Engineer: The target is the MTTase N-terminal domain of RimO, the ribosomal protein uS12 methylthiotransferase from Frankia alni: RRVALVTLGCSRNEVDSEELAGRLAAQGWELVADAADADAVLVNTCGFVDAAKKDSIDALLAADDLRAGDGEPAGAGPRAVVAVGCLAERYGNELAASLPEADAVLGFDAYPSIGEHLDAVLG

The starting design is a 92-residue minibinder: SSKDREFYNFVVEQVRKRMAHRGVSPEEEKIVEETLRVFRELFAEYVREGLTPEELAERLGARLSGLAGSKIYRKAYDSIKNLMQLHPVIYP

Predicted starting complex, target first:
Amino acid sequence: RRVALVTLGCSRNEVDSEELAGRLAAQGWELVADAADADAVLVNTCGFVDAAKKDSIDALLAADDLRAGDGEPAGAGPRAVVAVGCLAERYGNELAASLPEADAVLGFDAYPSIGEHLDAVLG
Amino acid sequence: SSKDREFYNFVVEQVRKRMAHRGVSPEEEKIVEETLRVFRELFAEYVREGLTPEELAERLGARLSGLAGSKIYRKAYDSIKNLMQLHPVIYP
């Protein structure tokens, strides 16, 4: 179970990503640097300014472009793309409706059990 | 406005990037570019007439109904339709 954590925005998001990475590791996830090598891509989005929102959406779409095809084995690319962070928190329902490339859009309340949420998305 | 142009450019860039990533034949590239050409005209109408993203998508589908059998067209169309819904998320 491998996860790539893509961090957008400011140093605050980097701190949040370090905390998420620690929780994922404690919950049995292997953190990988290359999204192409992951089972799931977790995008820590930023909604502070228009440019950060566009970068966050770009990152989600880029992760979906790496997605493994149906029935392909592990290592063929990610099978899940998940949005977290302040864009996801603030625009959760609207973002989920407008961005089918994201398998889940999770708020801050998902962070303590983030590994369980990723397991659920992967099925 | 300049924010409308920024959003238009974002949509076009994402559609081109995603189609290029998937790999397209020269014929498929023509279909993508024709779709983007019509999108350019409809985006101008969208801004000028105050259309909703849904109304733009409806007009796009109607003007390009002859391409409905093309898988690459349907992918480009779906990308445009979904990205247009993000206009109020990015520029509330």

Where do they meet?

Analyst: Every structure and outcome here comes from computation, with no measured affinity behind it. Binder helix 1 lies along a target helix, pairing Lys3, Lys17 and Arg18 with its aspartates. Binder helix 4 brings Leu86, Val89 and Ile90 against the surface around target Ile57, Tyr91 and Ser98.

Engineer: What does p.Lys3Arg do in helix 1?

Analyst: Predicted binding is unchanged. Arginine keeps the positive charge and the salt bridge to target Asp50, so either basic residue seems to serve. The starting sequence remains the working design.

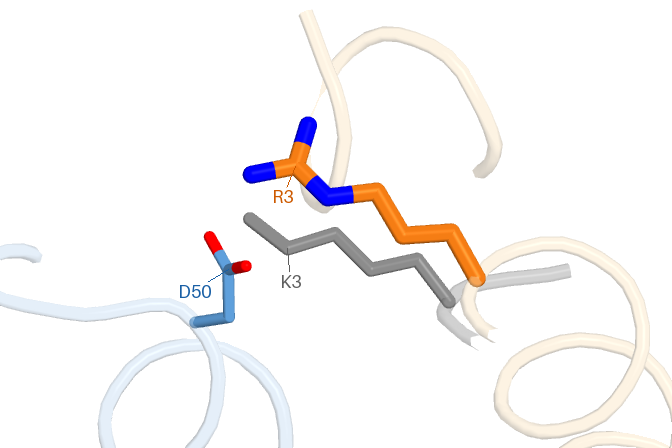
The p.Lys3Arg mutation beside target Asp50, with the old side chain gray, the new one orange and target residues blue. Only one of the repeated predictions is pictured each time, with dashes for its possible hydrogen bonds; the description keeps to bonds found in a majority of the models.

Engineer: And p.Glu34Lys, in helix 2?

Analyst: That leaves predicted binding unchanged. Neither side chain makes lasting contact with the target, which may be why the charge reversal is tolerated.

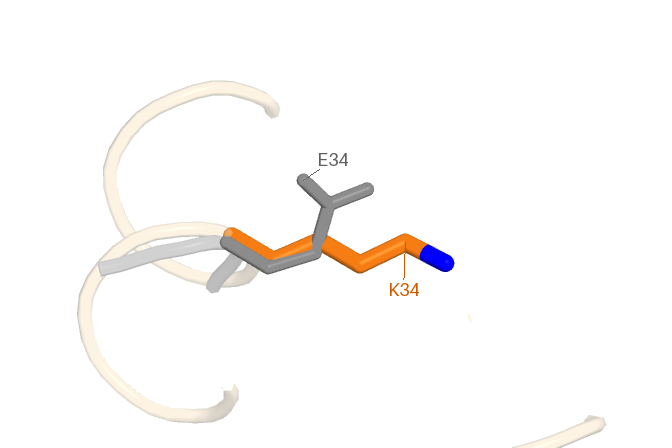
The p.Glu34Lys mutation, with no target residue near enough to draw.

Engineer: How does p.His21Glu fare in helix 1?

Analyst: Predicted binding is reduced. Histidine rests against target Asp65 and hydrogen-bonds to its backbone. Glutamate still touches that residue but loses the bond, and probably suffers from placing one negative charge beside another.

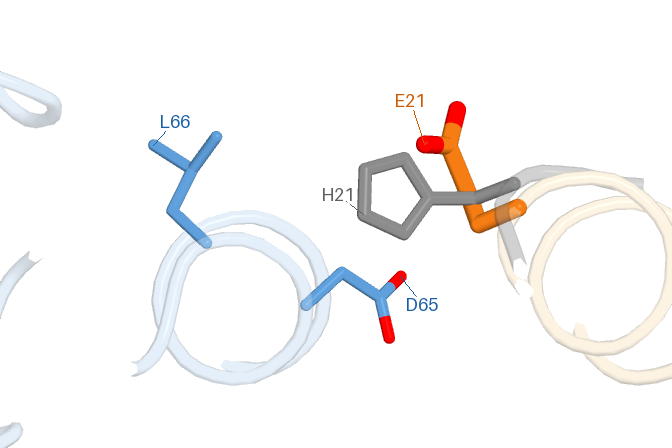
The p.His21Glu mutation with target Asp65 and Leu66.

Engineer: What about p.Gln14His, on the same helix?

Analyst: Predicted binding is greatly reduced. Like glutamine, histidine hydrogen-bonds to target Asp58 and touches Leu61. Around it, though, binder Lys17 loses its salt bridge to target Asp58, and binder Phe10 and Arg18 lose contact with target Lys54 and Leu61, respectively. The rigid ring may disturb its neighbors more than new contacts elsewhere can offset.

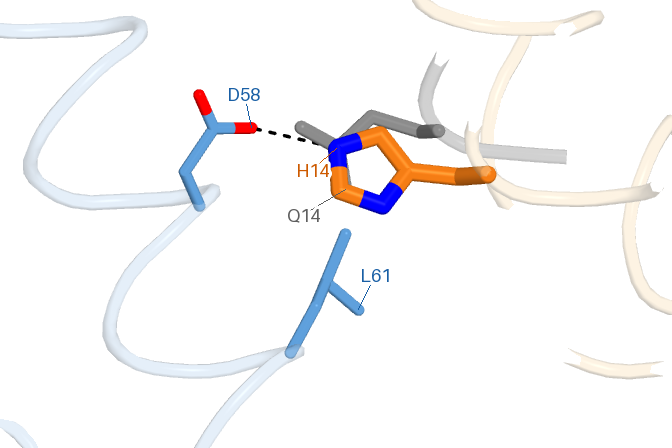
The p.Gln14His mutation with target Asp58 and Leu61.

Engineer: And p.Gln14Leu at that position?

Analyst: Here predicted binding is unchanged. Leucine lies against target Asp58 without a hydrogen bond, and the binder's Lys17 salt bridge survives. Together, the two variants suggest that fitting among the neighbors matters more here than the hydrogen bond does.

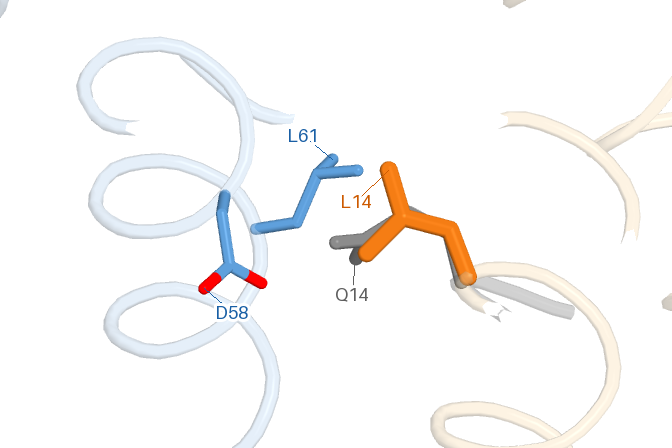
The p.Gln14Leu mutation with target Asp58 and Leu61.

Engineer: What comes of p.Arg18Met in helix 1 with p.Pro88Tyr in helix 4?

Analyst: The pair sharply reduces predicted binding. Binder Arg18 forms salt bridges with target Asp64, Asp65 and Glu101 and leans on Leu61, whereas neutral methionine holds none of these. Position 88 has no stable target contact either way. Losing arginine is the likelier cause, but this variant does not separate the mutations.

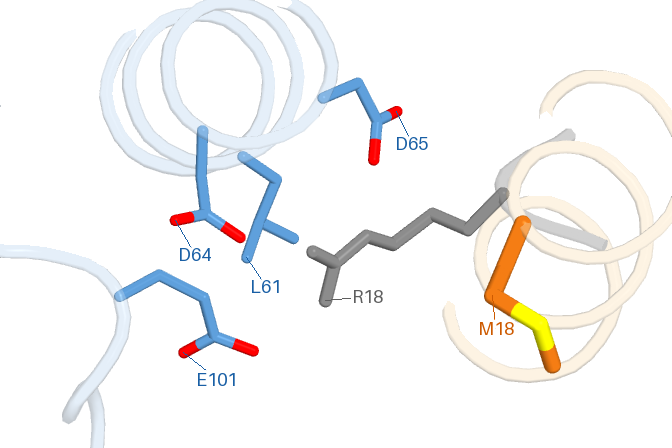
The p.Arg18Met mutation with target Leu61, Asp64, Asp65 and Glu101.

Engineer: What does p.Leu86Met do in helix 4?

Analyst: Predicted binding is unchanged. Methionine keeps the contact with target Ile57 and trades Ser98 for Leu95 and Leu99. This hydrophobic patch appears to accept either nonpolar side chain, and the working design keeps leucine.

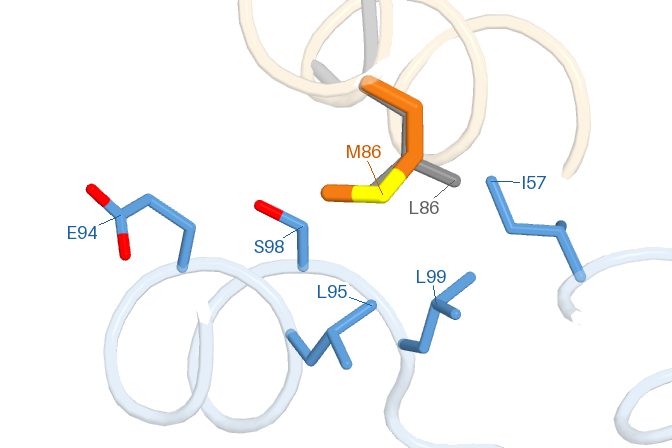
The p.Leu86Met mutation with target Ile57, Glu94, Leu95, Ser98 and Leu99.

Engineer: How about p.Glu28Asp in helix 2 with p.Lys75Met in helix 4?

Analyst: Together they reduce predicted binding. Neither position engages the target steadily, before or after. Binder Arg18 loses some packing against target Leu61 and Glu101, so the effect may be indirect, but the contacts do not show which mutation is responsible.

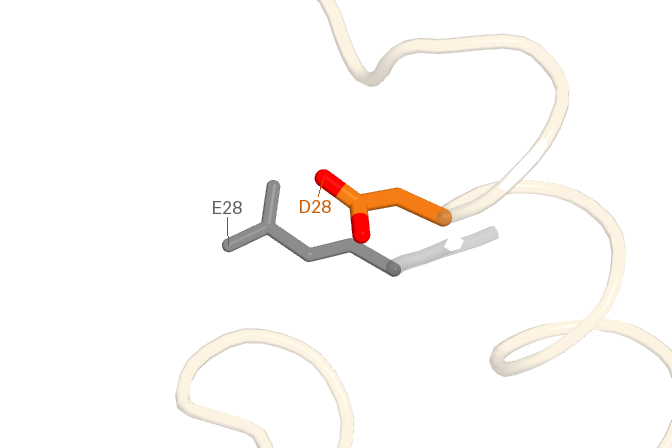
The p.Glu28Asp mutation, with no target residue in drawing range.

Engineer: And p.Arg5Glu, in helix 1?

Analyst: Predicted binding is slightly improved, and this variant becomes the working design. Neither residue has a consistent partner on the target, so contacts do not explain the gain. Glutamate near the start of a helix can stabilize it, which is one possibility.

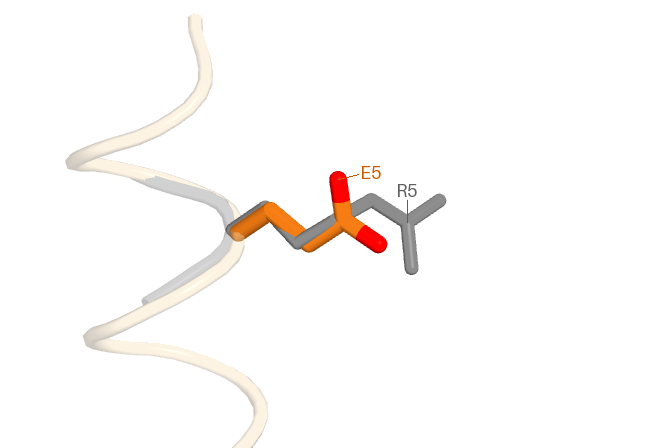
The p.Arg5Glu mutation, with no target residue close by.

Engineer: What happens with p.Lys3Arg plus p.Ala44Val, in helices 1 and 2?

Analyst: Predicted binding stays unchanged, and neither is kept. Arginine again preserves the salt bridge to target Asp50, while position 44 stays out of the interface as alanine or valine.

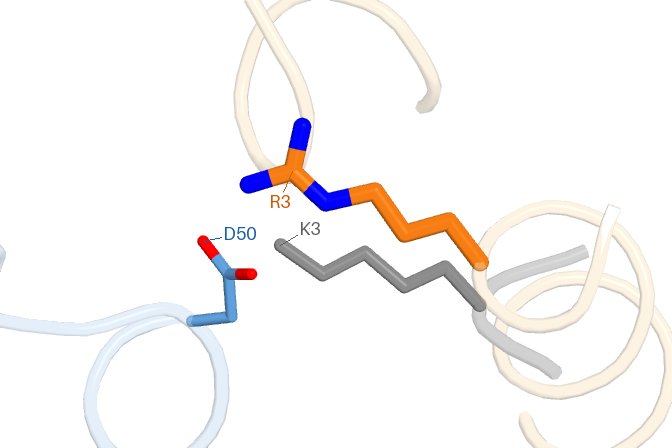
The p.Lys3Arg mutation of this pair, beside target Asp50.

Engineer: What about p.Lys17Leu, in helix 1?

Analyst: Predicted binding is greatly reduced. Lysine forms a salt bridge with target Asp58, which leucine cannot do. The variant has no reliably predicted placement on the target, so its contacts are unknown, but the result suggests that this charge pair is an anchor.

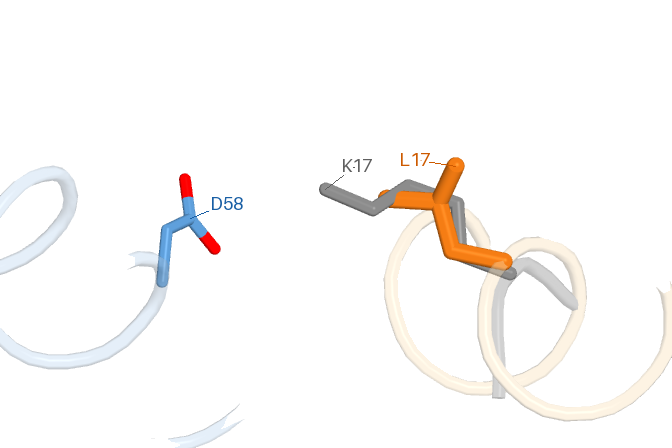
The p.Lys17Leu mutation with target Asp58.

Engineer: And p.Glu5Arg with p.Val12Ala, both in helix 1?

Analyst: This combination reduces predicted binding. Neither position holds a target contact before or after, though binder His21 loses its hydrogen bond to the backbone of target Asp65. Undoing the earlier slight gain may contribute, as may shrinking the valine, but their shares are unclear.

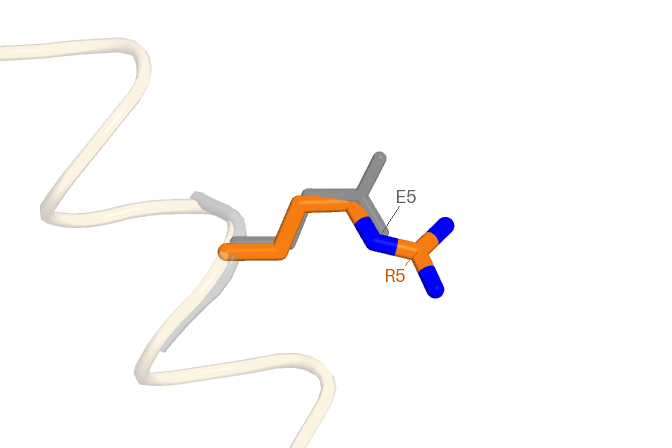
The p.Glu5Arg mutation, with no target residue near enough to show.

Engineer: How do p.Lys75Met and p.Pro88Ser fare together in helix 4?

Analyst: Predicted binding is improved, and both enter the working design. Neither position contacts the target steadily, but binder Val89 now reaches target Glu94, while binder Arg18 slips off target Leu61. Replacing proline might let the end of the helix settle differently, although neither mutation can take the credit alone.

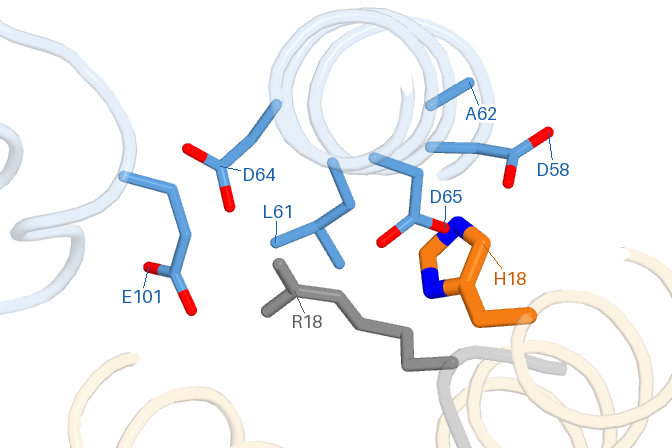
The p.Pro88Ser mutation.

Engineer: Does p.Met75Arg change anything?

Analyst: That account skips a variant, which belongs before the pair just described.

Engineer: Which mutations does it carry?

Analyst: It carries p.Glu6Tyr and p.Arg18His, both in helix 1, and its predicted binding is greatly reduced against the design bearing only p.Arg5Glu. Binder Glu6 pairs with target Lys54, and binder Arg18 with target Asp64, Asp65 and Glu101. Tyrosine and the shorter, mostly neutral histidine are poor substitutes for those charges, and no dependable bound arrangement emerges. Neither is kept, so the working design carries p.Arg5Glu, p.Lys75Met and p.Pro88Ser.

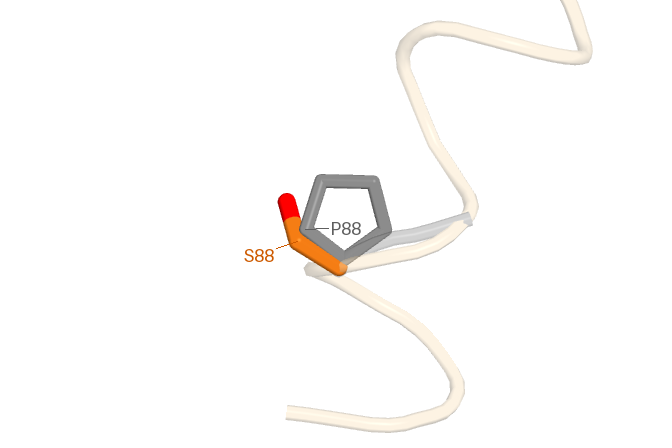
The p.Pro88Ser mutation, with no target residue in drawing range.

Engineer: And p.Met75Arg on that design, in helix 4?

Analyst: Predicted binding is unchanged. Neither side chain holds on to the target, although binder Arg18 and Gln85 regain contact with target Leu61 and Ser98, respectively. Methionine stays, but does not appear essential.

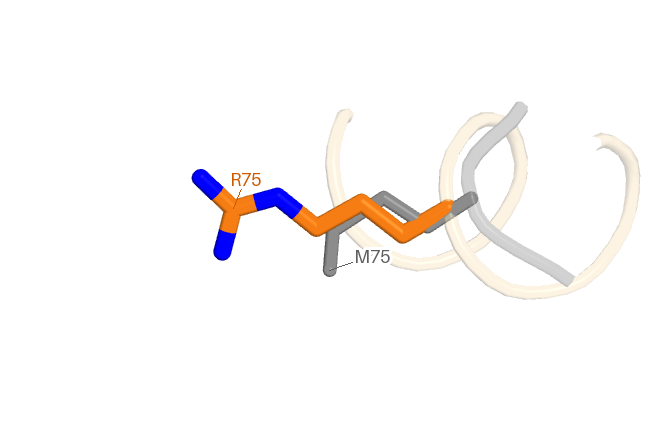
The p.Met75Arg mutation, with no target residue close by.

Engineer: What does p.Ser79Met do on the same helix?

Analyst: It improves predicted binding and joins the working design. Position 79 has no lasting target contact either way, so the effect is probably indirect. Binder Arg18 exchanges its salt bridges to target Asp64 and Glu101 for one to Asp58 and returns to Leu61, while binder Asn82 meets target Ser98.

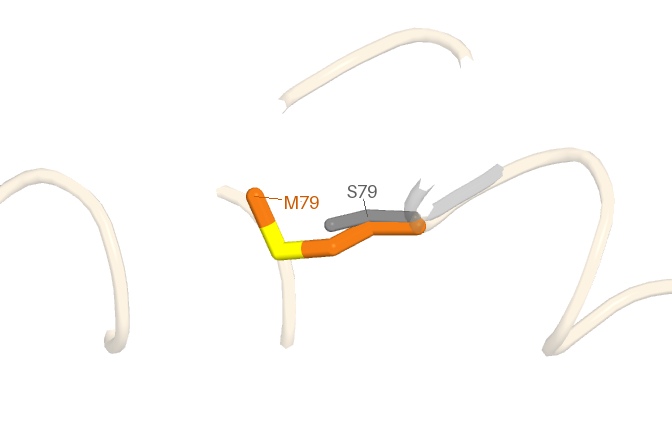
The p.Ser79Met mutation, with no target residue near enough to draw.

Engineer: And p.Arg18Val, in helix 1?

Analyst: Predicted binding is sharply reduced. Arginine bridges target Asp58 and Asp65 while lying against Leu61. Valine has neither the charge nor the reach, and the binder can no longer be placed with confidence. This single mutation supports arginine's importance here.

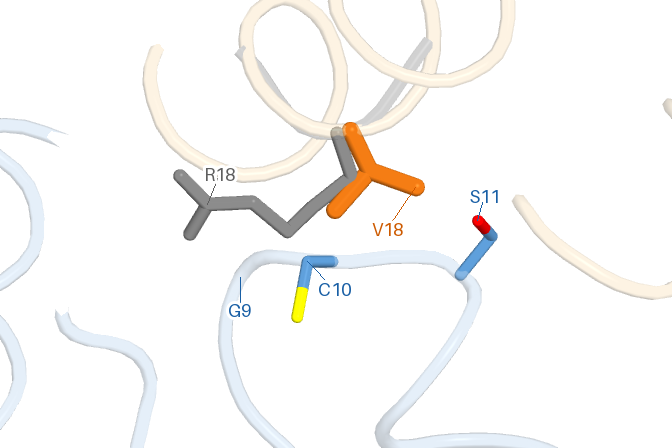
The p.Arg18Val mutation, with the old binder laid onto the new pose near target Gly9, Cys10 and Ser11.

Engineer: What about p.Met19Leu in helix 1 with p.Leu56Phe in helix 3?

Analyst: Predicted binding is unchanged, and neither is kept. Both positions remain hydrophobic and outside the interface. Binder Arg18 gains a hydrogen bond to the backbone of target Asp58, while binder Lys3 loses its salt bridge to target Asp50.

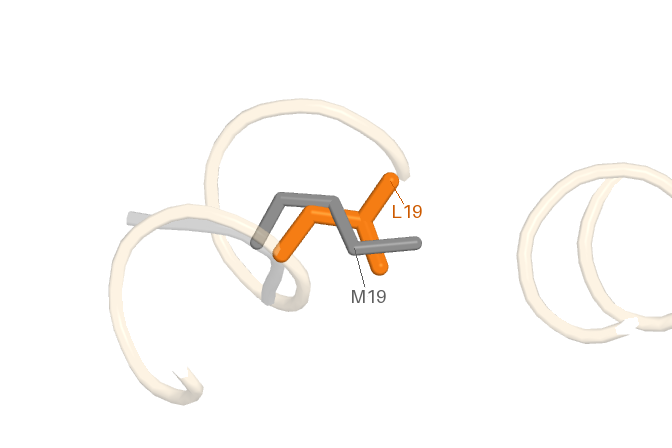
The p.Met19Leu mutation, with no target residue in drawing range.

Engineer: Which design comes out best overall?

Analyst: The one carrying p.Arg5Glu, p.Lys75Met, p.Ser79Met and p.Pro88Ser. Its predicted binding is greatly improved over the start, and its interface is modelled with confidence: SSKDEEFYNFVVEQVRKRMAHRGVSPEEEKIVEETLRVFRELFAEYVREGLTPEELAERLGARLSGLAGSKIYRMAYDMIKNLMQLHSVIYP

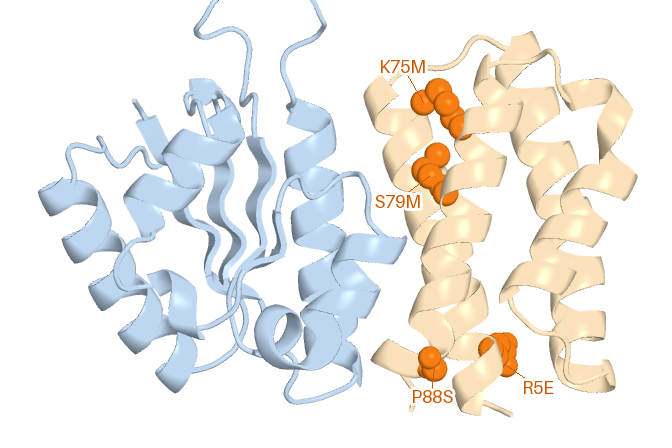
The final complex, with the target pale blue, the binder pale orange and side chains that differ from the start as orange spheres.

Engineer: So what does this target want from a binder?

Analyst: The predictions favor long, positive side chains at binder positions 17 and 18, facing target Asp58 and Asp65. Binder His21 adds a hydrogen bond to the target backbone, position 3 accepts lysine or arginine opposite target Asp50, and position 14 accepts glutamine or leucine.

They also favor hydrophobic cover for target Ile57, from binder Phe10, Ile90 and leucine or methionine at 86. Binder Val89 rests on target Tyr91, and the binder's own Tyr91 hydrogen-bonds to target Lys54. Of this group, only position 86 is tested by mutation.

The predictions disfavor removing the charge at binder position 17 or 18, glutamate at 21 and histidine at 14. The gains all come from positions without steady target contacts, so the favored approach is to preserve the charged and hydrophobic contacts while varying the residues that may help position them.